A protein surface that mixes exposed hydrocarbon with charged and polar groups poses a double problem: a partner must cover the greasy parts while leaving the polar ones access to water or to complementary side chains. Such a surface, on the endoribonuclease YbeY from Chloroflexota, was the target of an 88-residue helical minibinder. All structures and binding outcomes here were predicted, with no affinity measurements behind them.

Target sequence: MLECELSVQIDQPFQGCVDGEWLRRVVEETLAREGVSSRVELGLVITDTETIRQLNKSYRGRDEATDVLSFALLEDLEPTPFINPPDGVLHLGEVILCYPQASLQAEEHHHPIERELALLVIHGVLHLLGHDDEEPEAEAKMRAREERILGELKYDRLL

Starting binder, the first incumbent: SYLEEFKELIEEMKEVIAEQEELKEKSNLIRVLLMRLEAALKRVEIWVEALEEAGPENKEIIKVLKGLAKTAEEIMELARETIEEVRN

Predicted starting complex, target first:
Amino acid sequence: MLECELSVQIDQPFQGCVDGEWLRRVVEETLAREGVSSRVELGLVITDTETIRQLNKSYRGRDEATDVLSFALLEDLEPTPFINPPDGVLHLGEVILCYPQASLQAEEHHHPIERELALLVIHGVLHLLGHDDEEPEAEAKMRAREERILGELKYDRLL
Amino acid sequence: SYLEEFKELIEEMKEVIAEQEELKEKSNLIRVLLMRLEAALKRVEIWVEALEEAGPENKEIIKVLKGLAKTAEEIMELARETIEEVRN
Repeated sequence: MLECELSVQIDQPFQGCVDGEWLRRVVEETLAREGVSSRVELGLVITDTETIRQLNKSYRGRDEATDVLSFALLEDLEPTPFINPPDGVLHLGEVILCYPQASLQAEEHHHPIERELALLVIHGVLHLLGHDDEEPEAEAKMRAREERILGELKYDRLL
Repeated sequence: SYLEEFKELIEEMKEVIAEQEELKEKSNLIRVLLMRLEAALKRVEIWVEALEEAGPENKEIIKVLKGLAKTAEEIMELARETIEEVRN
């Protein structure tokens, strides 16, 4: 049974603009569709353009803003003392979203900001799980996964 | 590696706090780094407990991890004070 502990940080300018429970739902659906059955934890941050630019510069050496960054802990686990987490909880890492960039992209794509945020969260979580989009074939596979998960969210809504 | 990332995160927070210009504009960056440090520290403390239970052959790595944990706790406390001072 999937157990997910999600820490959500919505920076001050965006507190009233973002539905944290919706994003929690998005994270949980992504993990479930990807077959995650263990206990996991991860962080989700909604922040501004300058903050994500500074993180991108520090993390990837790119002094530019981006829509989403993922800090994947699984890829960097030490082999010997950290083979299996002793409390049975796997920390996947953190997903950082840039709200202004997401807003711009939602307008460009002609859909609600909620849909754009969900897509970016799905994208970030898939990266934490080890998916990549560096090559065209991998990008197409990842996009297909994103669309399937997003489709499930529309049908799984409570009315 | 995980240990190297933890060290680098500690140093990144130190650098951000040490730069006194535009601390108000760095408040959100400090909060992101604080979230990451809190998560990393939690994992380190859990592993230290497990390694201590596994026996004495891990004493060197345990000592390193405890030193890093103490440093992380100190810089995190300073980070929280910095955020509070900027807000006031």

The binder's second helix lay across the target's strands, reaching a helix at one end and a proline-containing loop at the other. Each candidate was made by substituting binder residues in the incumbent, the best design so far.

## Candidate 1: R43→A, I46→F

In the second helix, R43 formed salt bridges with target E41 and D87, hydrogen-bonded to the V89 backbone and rested against H91. Nearby I46 lay on target P86 and D87.

Predicted binding was reduced, and the starting design stayed. F46 kept the same partners, but A43 held no lasting contact. Removing arginine's polar network was a plausible cost, though phenylalanine may have contributed.

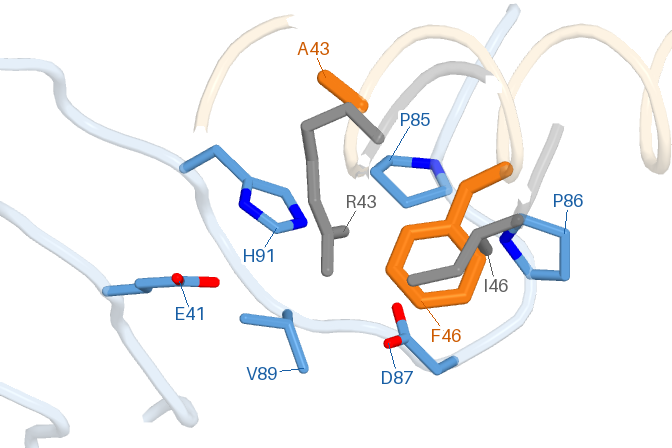
R43→A and I46→F near target E41, P86, D87 and H91, with old side chains gray, new ones orange and target residues blue. The close-ups each come from a single predicted structure, whose polar contacts are dashed; only those that persist from model to model count as bonds in the text.

## Candidate 2: M35→F, L78→Q

M35, in the second helix, covered target strand residues S7, G43 and V45. L78, in the third, had no stable partner on the target.

The pair was predicted to boost binding, and this candidate became the incumbent. F35 retained methionine's contacts and added target Q9 and E94, while Q78 stayed off the interface. Glycine leaves room on a sheet's surface, which a broad, rigid ring probably filled well, although neither substitution was tried alone.

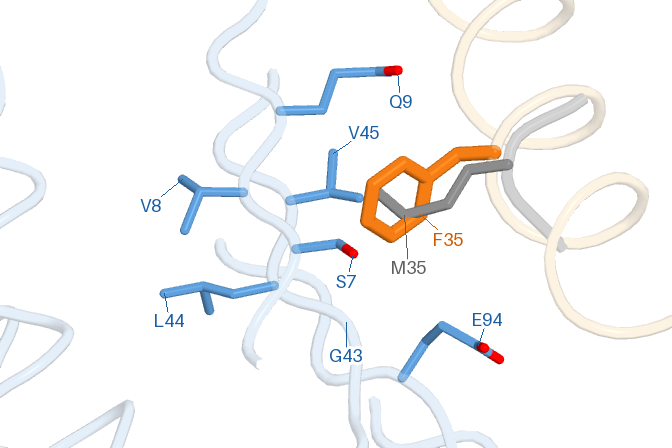
M35→F beside target S7, Q9, G43, V45 and E94.

## Candidate 3: R43→L, V44→F

These substitutions replaced the arginine bridging target E41 and D87, along with its neighbor V44, which did not engage the target.

The candidate was set aside because predicted binding was reduced. L43 traded polar bonds for nonpolar contact with target L73, P85 and H91, and F44 found no partner. Binder K42 also lost its salt bridge to target E41. Either the lost charge pairing or the added bulk could have been responsible.

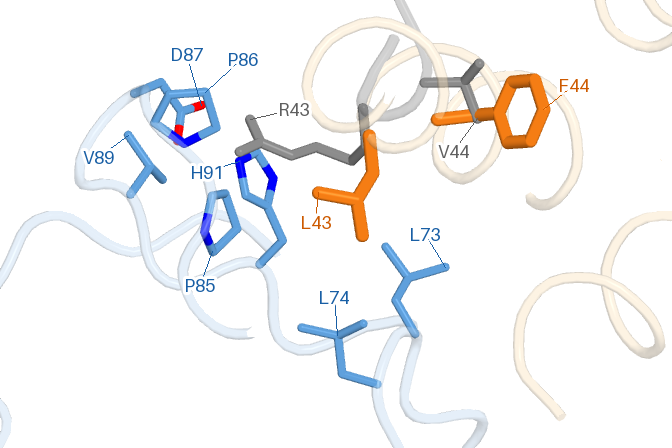
R43→L and V44→F near target L73, P85, D87 and H91.

## Candidate 4: R43→L, E73→K

Leucine again replaced the salt-bridging arginine, now alongside a charge reversal at binder E73, a third-helix residue outside the interface.

Predicted binding was essentially unchanged, so the incumbent remained. L43 leaned on target L73 and H91, and K73 made no regular contact. Arginine was therefore not indispensable: leucine's packing, or the extra positive charge near an acidic target, may have offset its loss.

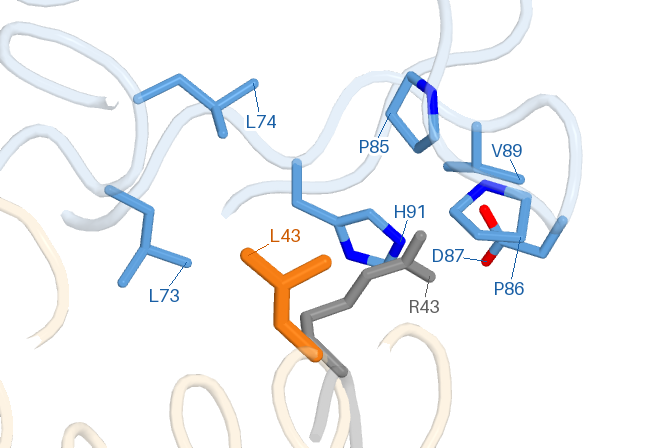
R43→L among target L73, D87, V89 and H91.

## Candidate 5: V32→T, R43→L, G67→V

V32, in the second helix, sat against L55 of the target helix. Its substitution accompanied the same arginine replacement and a change at G67, a third-helix residue with no target partner.

This combination was predicted to diminish binding and was dropped. T32 only grazed its surroundings, including target V45, L55 and I96; L43 kept only H91, and V67 remained uninvolved. Threonine resembles valine in shape but carries a hydroxyl, so placing it in these greasy surroundings was a likely, though unisolated, penalty.

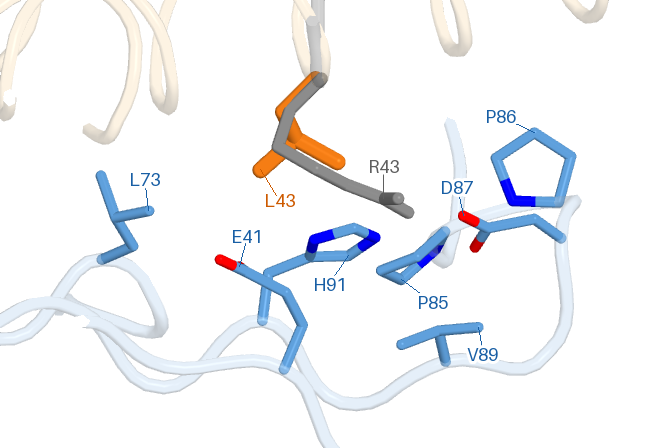
R43→L near target E41, L73, D87 and H91.

## Candidate 6: K26→E, I46→L

Both positions lay in the second helix, where K26 brushed target Q54 and I46 rested on P86 and D87.

The substitutions left predicted binding about the same and were not retained. E26 just reached target Q12, while L46 preserved isoleucine's contacts. The peripheral charge apparently mattered little, and a similarly sized hydrocarbon seemed adequate against the loop.

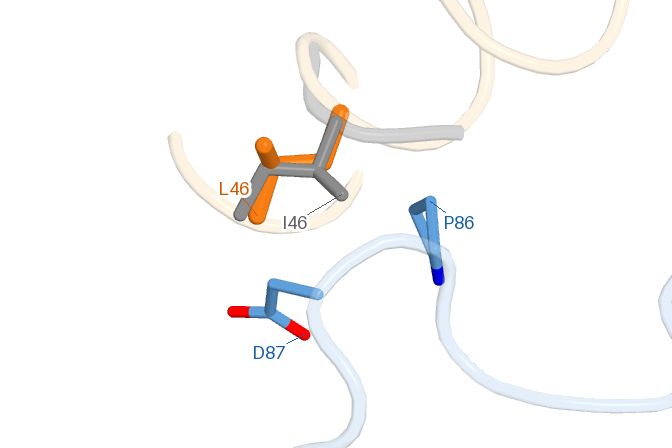
I46→L against target P86 and D87.

## Candidate 7: R43→A, I46→M

The residues facing the target loop were varied together again, removing R43's bonds to target E41, D87 and V89 and the branched side chain beside P86.

Predicted binding was reduced, leaving the incumbent in place. A43 touched only target H91, M46 only D87, and binder K42 lost its salt bridge. Alanine probably offered too little surface to compensate for arginine, while methionine left the proline less covered.

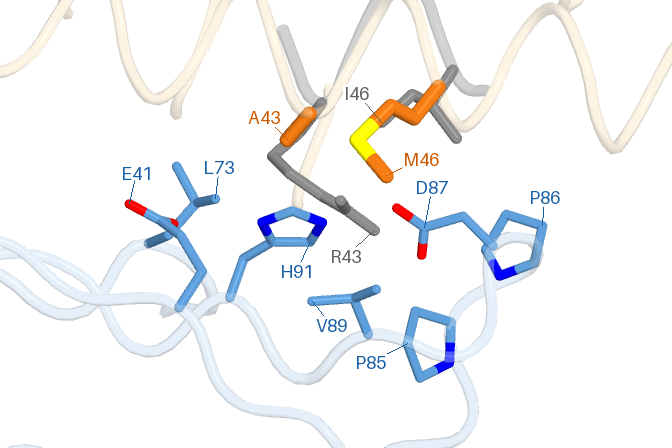
R43→A and I46→M near target E41, P86, D87 and H91.

## Candidate 8: E5→Q, R43→K

E5, in the first helix, skimmed target L73. At position 43, lysine preserved the charge that had paired with target E41 and D87.

The changes were predicted to diminish binding and were discarded. Q5 gained a hydrogen bond to target E75, but K43 bonded to the target L73 backbone in place of arginine's partners. Charge alone seemed insufficient, perhaps because lysine lacks arginine's broad, flat array of hydrogen-bond donors.

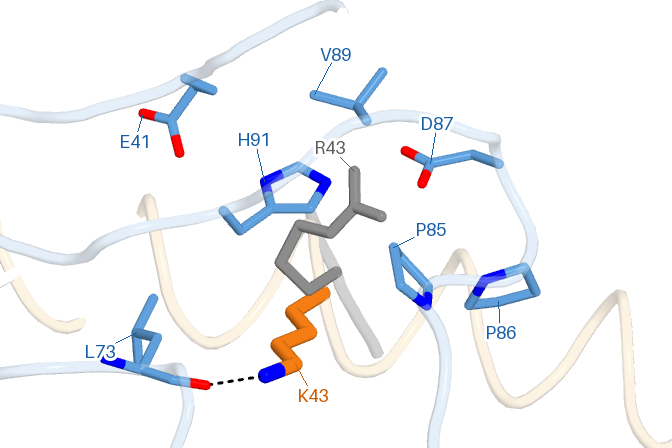
R43→K near target E41, L73, D87 and V89.

## Candidate 9: R43→F, I46→V

An aromatic ring replaced the arginine bonded to target E41, D87 and V89, and the isoleucine on P86 and D87 was shortened.

With predicted binding reduced, the incumbent stood. F43 lay against target P85 and H91, and V46 kept isoleucine's partners. The ring could not pair with the acids, and any packing it supplied apparently fell short, at least beside the smaller valine.

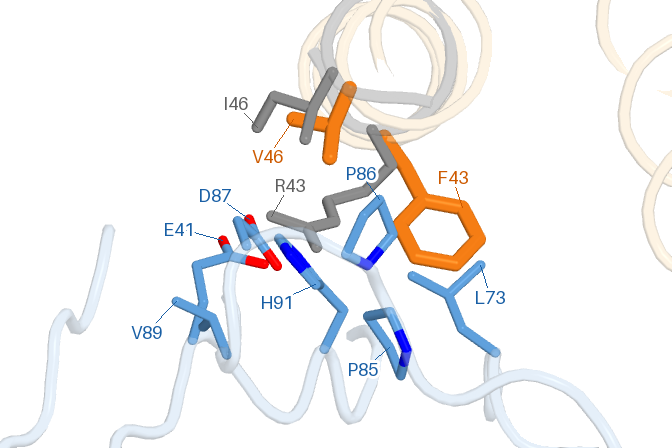
R43→F and I46→V near target P85, P86, D87 and H91.

## Candidate 10: L9→A, F35→L

L9, in the first helix, had no persistent target contact, whereas F35 spanned target S7, Q9, G43, V45 and E94.

Predicted binding was sharply reduced, and the candidate was rejected. L35 retained target Q9 and E94 but lost S7, G43 and V45; A9 was marginally in reach of target Y59. Uncovering the sheet was the likeliest cause, although trimming L9 might also have loosened the binder's own fold.

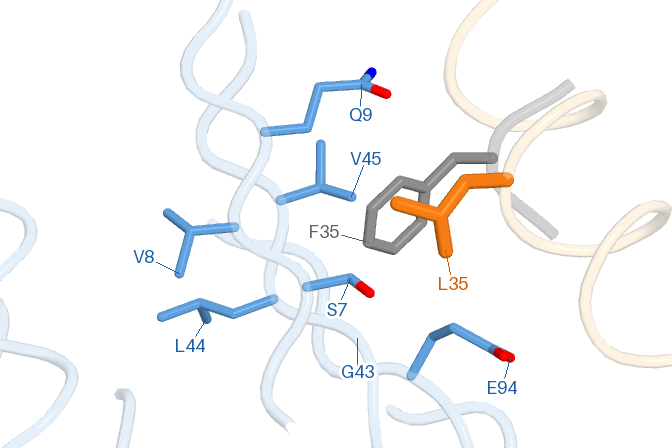
F35→L over target S7, Q9, G43, V45 and E94.

## Candidate 11: L3→M, L51→K

Neither L3, in the first helix, nor L51, in the second, consistently touched the target in the incumbent, although L51 had met target P81 in the starting design.

The pair was predicted to diminish binding and went no further. Neither new side chain engaged the target, yet binder R43 lost its bonds to target D87 and V89, and K42 its bridge to E41. An indirect shift near the loop may have been responsible.

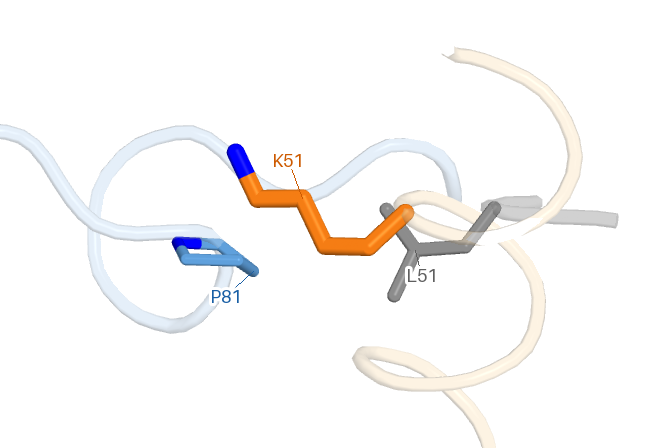
L51→K near target P81.

## Candidate 12: E12→S, L33→V, W47→F

First-helix E12 lightly touched target L55 and S58, and second-helix L33 grazed L55. Farther along, W47 spread across target loop residues P81, F82, N84, P85 and P86.

Predicted binding was reduced, so none was kept. S12 gained a hydrogen bond to target Y59 and V33 stayed marginal, but F47 held only F82 and P86. The smaller ring's poorer coverage of the loop plausibly outweighed the new bond.

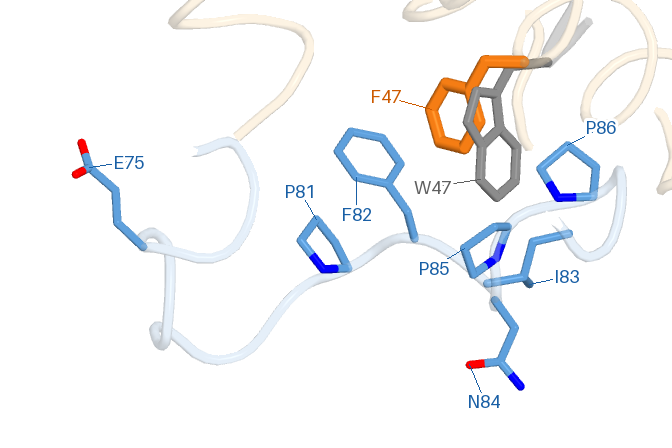
W47→F beside target P81, F82, N84, P85 and P86.

## Candidate 13: E12→A, L29→R

Both residues faced the target helix: E12 loosely, near L55 and S58, and L29 closely, against T51, Q54 and L55.

The substitutions were predicted to diminish binding greatly and were abandoned. The complex could not be modelled reliably, so no new contacts could be assigned. A long, charged arginine probably fitted poorly where leucine had shielded nonpolar surface.

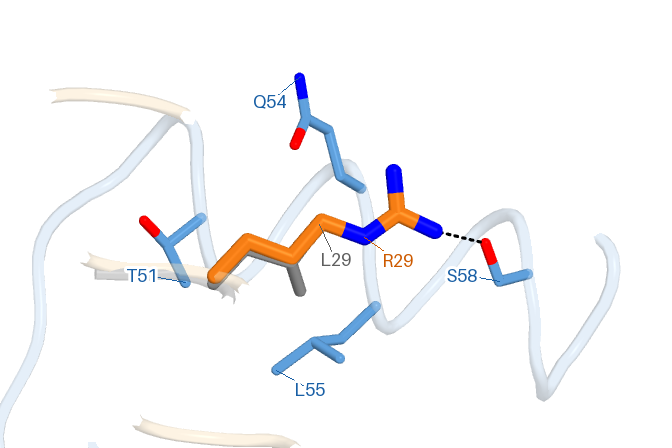
L29→R near target T51, Q54, L55 and S58.

## Candidate 14: L29→R, V32→D, R43→K

Charged side chains replaced L29 and V32, which both contacted target L55, and lysine replaced the arginine paired with target E41 and D87.

Predicted binding was severely reduced, and the incumbent was retained. Again, no trustworthy binding arrangement emerged. Burying charges beside a leucine would be costly, and L29→R was shared with the previous candidate, but blame could not be apportioned.

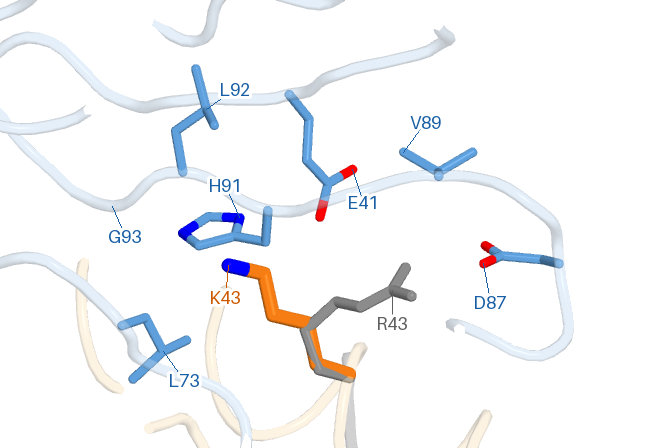
R43→K, with the variant laid onto the earlier design's pose, near target E41, D87, V89 and H91.

## Candidate 15: Q20→E, G67→V, T71→N

Q20 lay in a binder loop, and G67 and T71 in the third helix. None maintained contact with the target.

Predicted binding was improved, and this candidate became the incumbent. The new side chains also stayed off the target, so contacts did not explain the gain. Replacing a flexible glycine might have steadied the helix, but G67→V had also appeared in candidate 5, whose predicted binding was reduced.

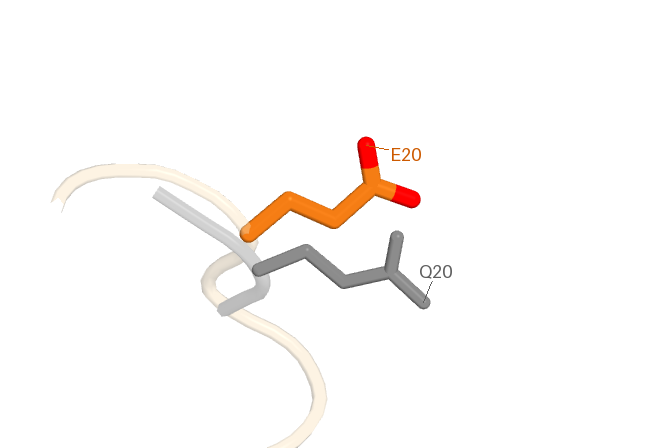
Q20→E, with no target residue close enough to be drawn.

## What the predictions favored

Candidate 15 was the best overall, carrying Q20→E, M35→F, G67→V, T71→N and L78→Q. Its interface was modelled with confidence, and predicted binding was greatly improved over the start.

Final binder: SYLEEFKELIEEMKEVIAEEEELKEKSNLIRVLLFRLEAALKRVEIWVEALEEAGPENKEIIKVLKVLAKNAEEIMEQARETIEEVRN

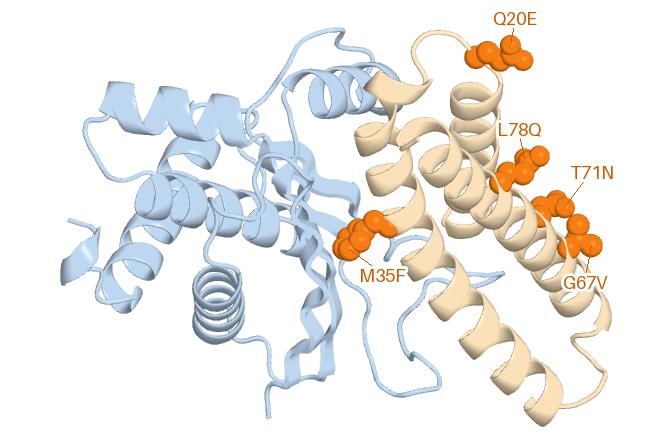
The final complex, with the target pale blue, the binder pale orange and side chains differing from the start as orange spheres.

The predictions favored a second helix with compact hydrophobic residues, L29 and V32, against target L55, and an aromatic F35 over target G43 and V45. At the loop they favored isoleucine or leucine at binder position 46 and the broad ring of W47, which finally rested on target L77, E78 and P86. Arginine was the most dependable choice at binder position 43, pairing with target E41 and D87, although leucine was tolerated in one combination. Binder Y2, N28, R36 and K42 also contributed contacts but were never varied.

Because substitutions came in groups, individual preferences remained inferences. The predictions argued against polar or charged side chains at binder positions 29 and 32, smaller ones at 35 and 47, and alanine, phenylalanine or lysine in place of R43.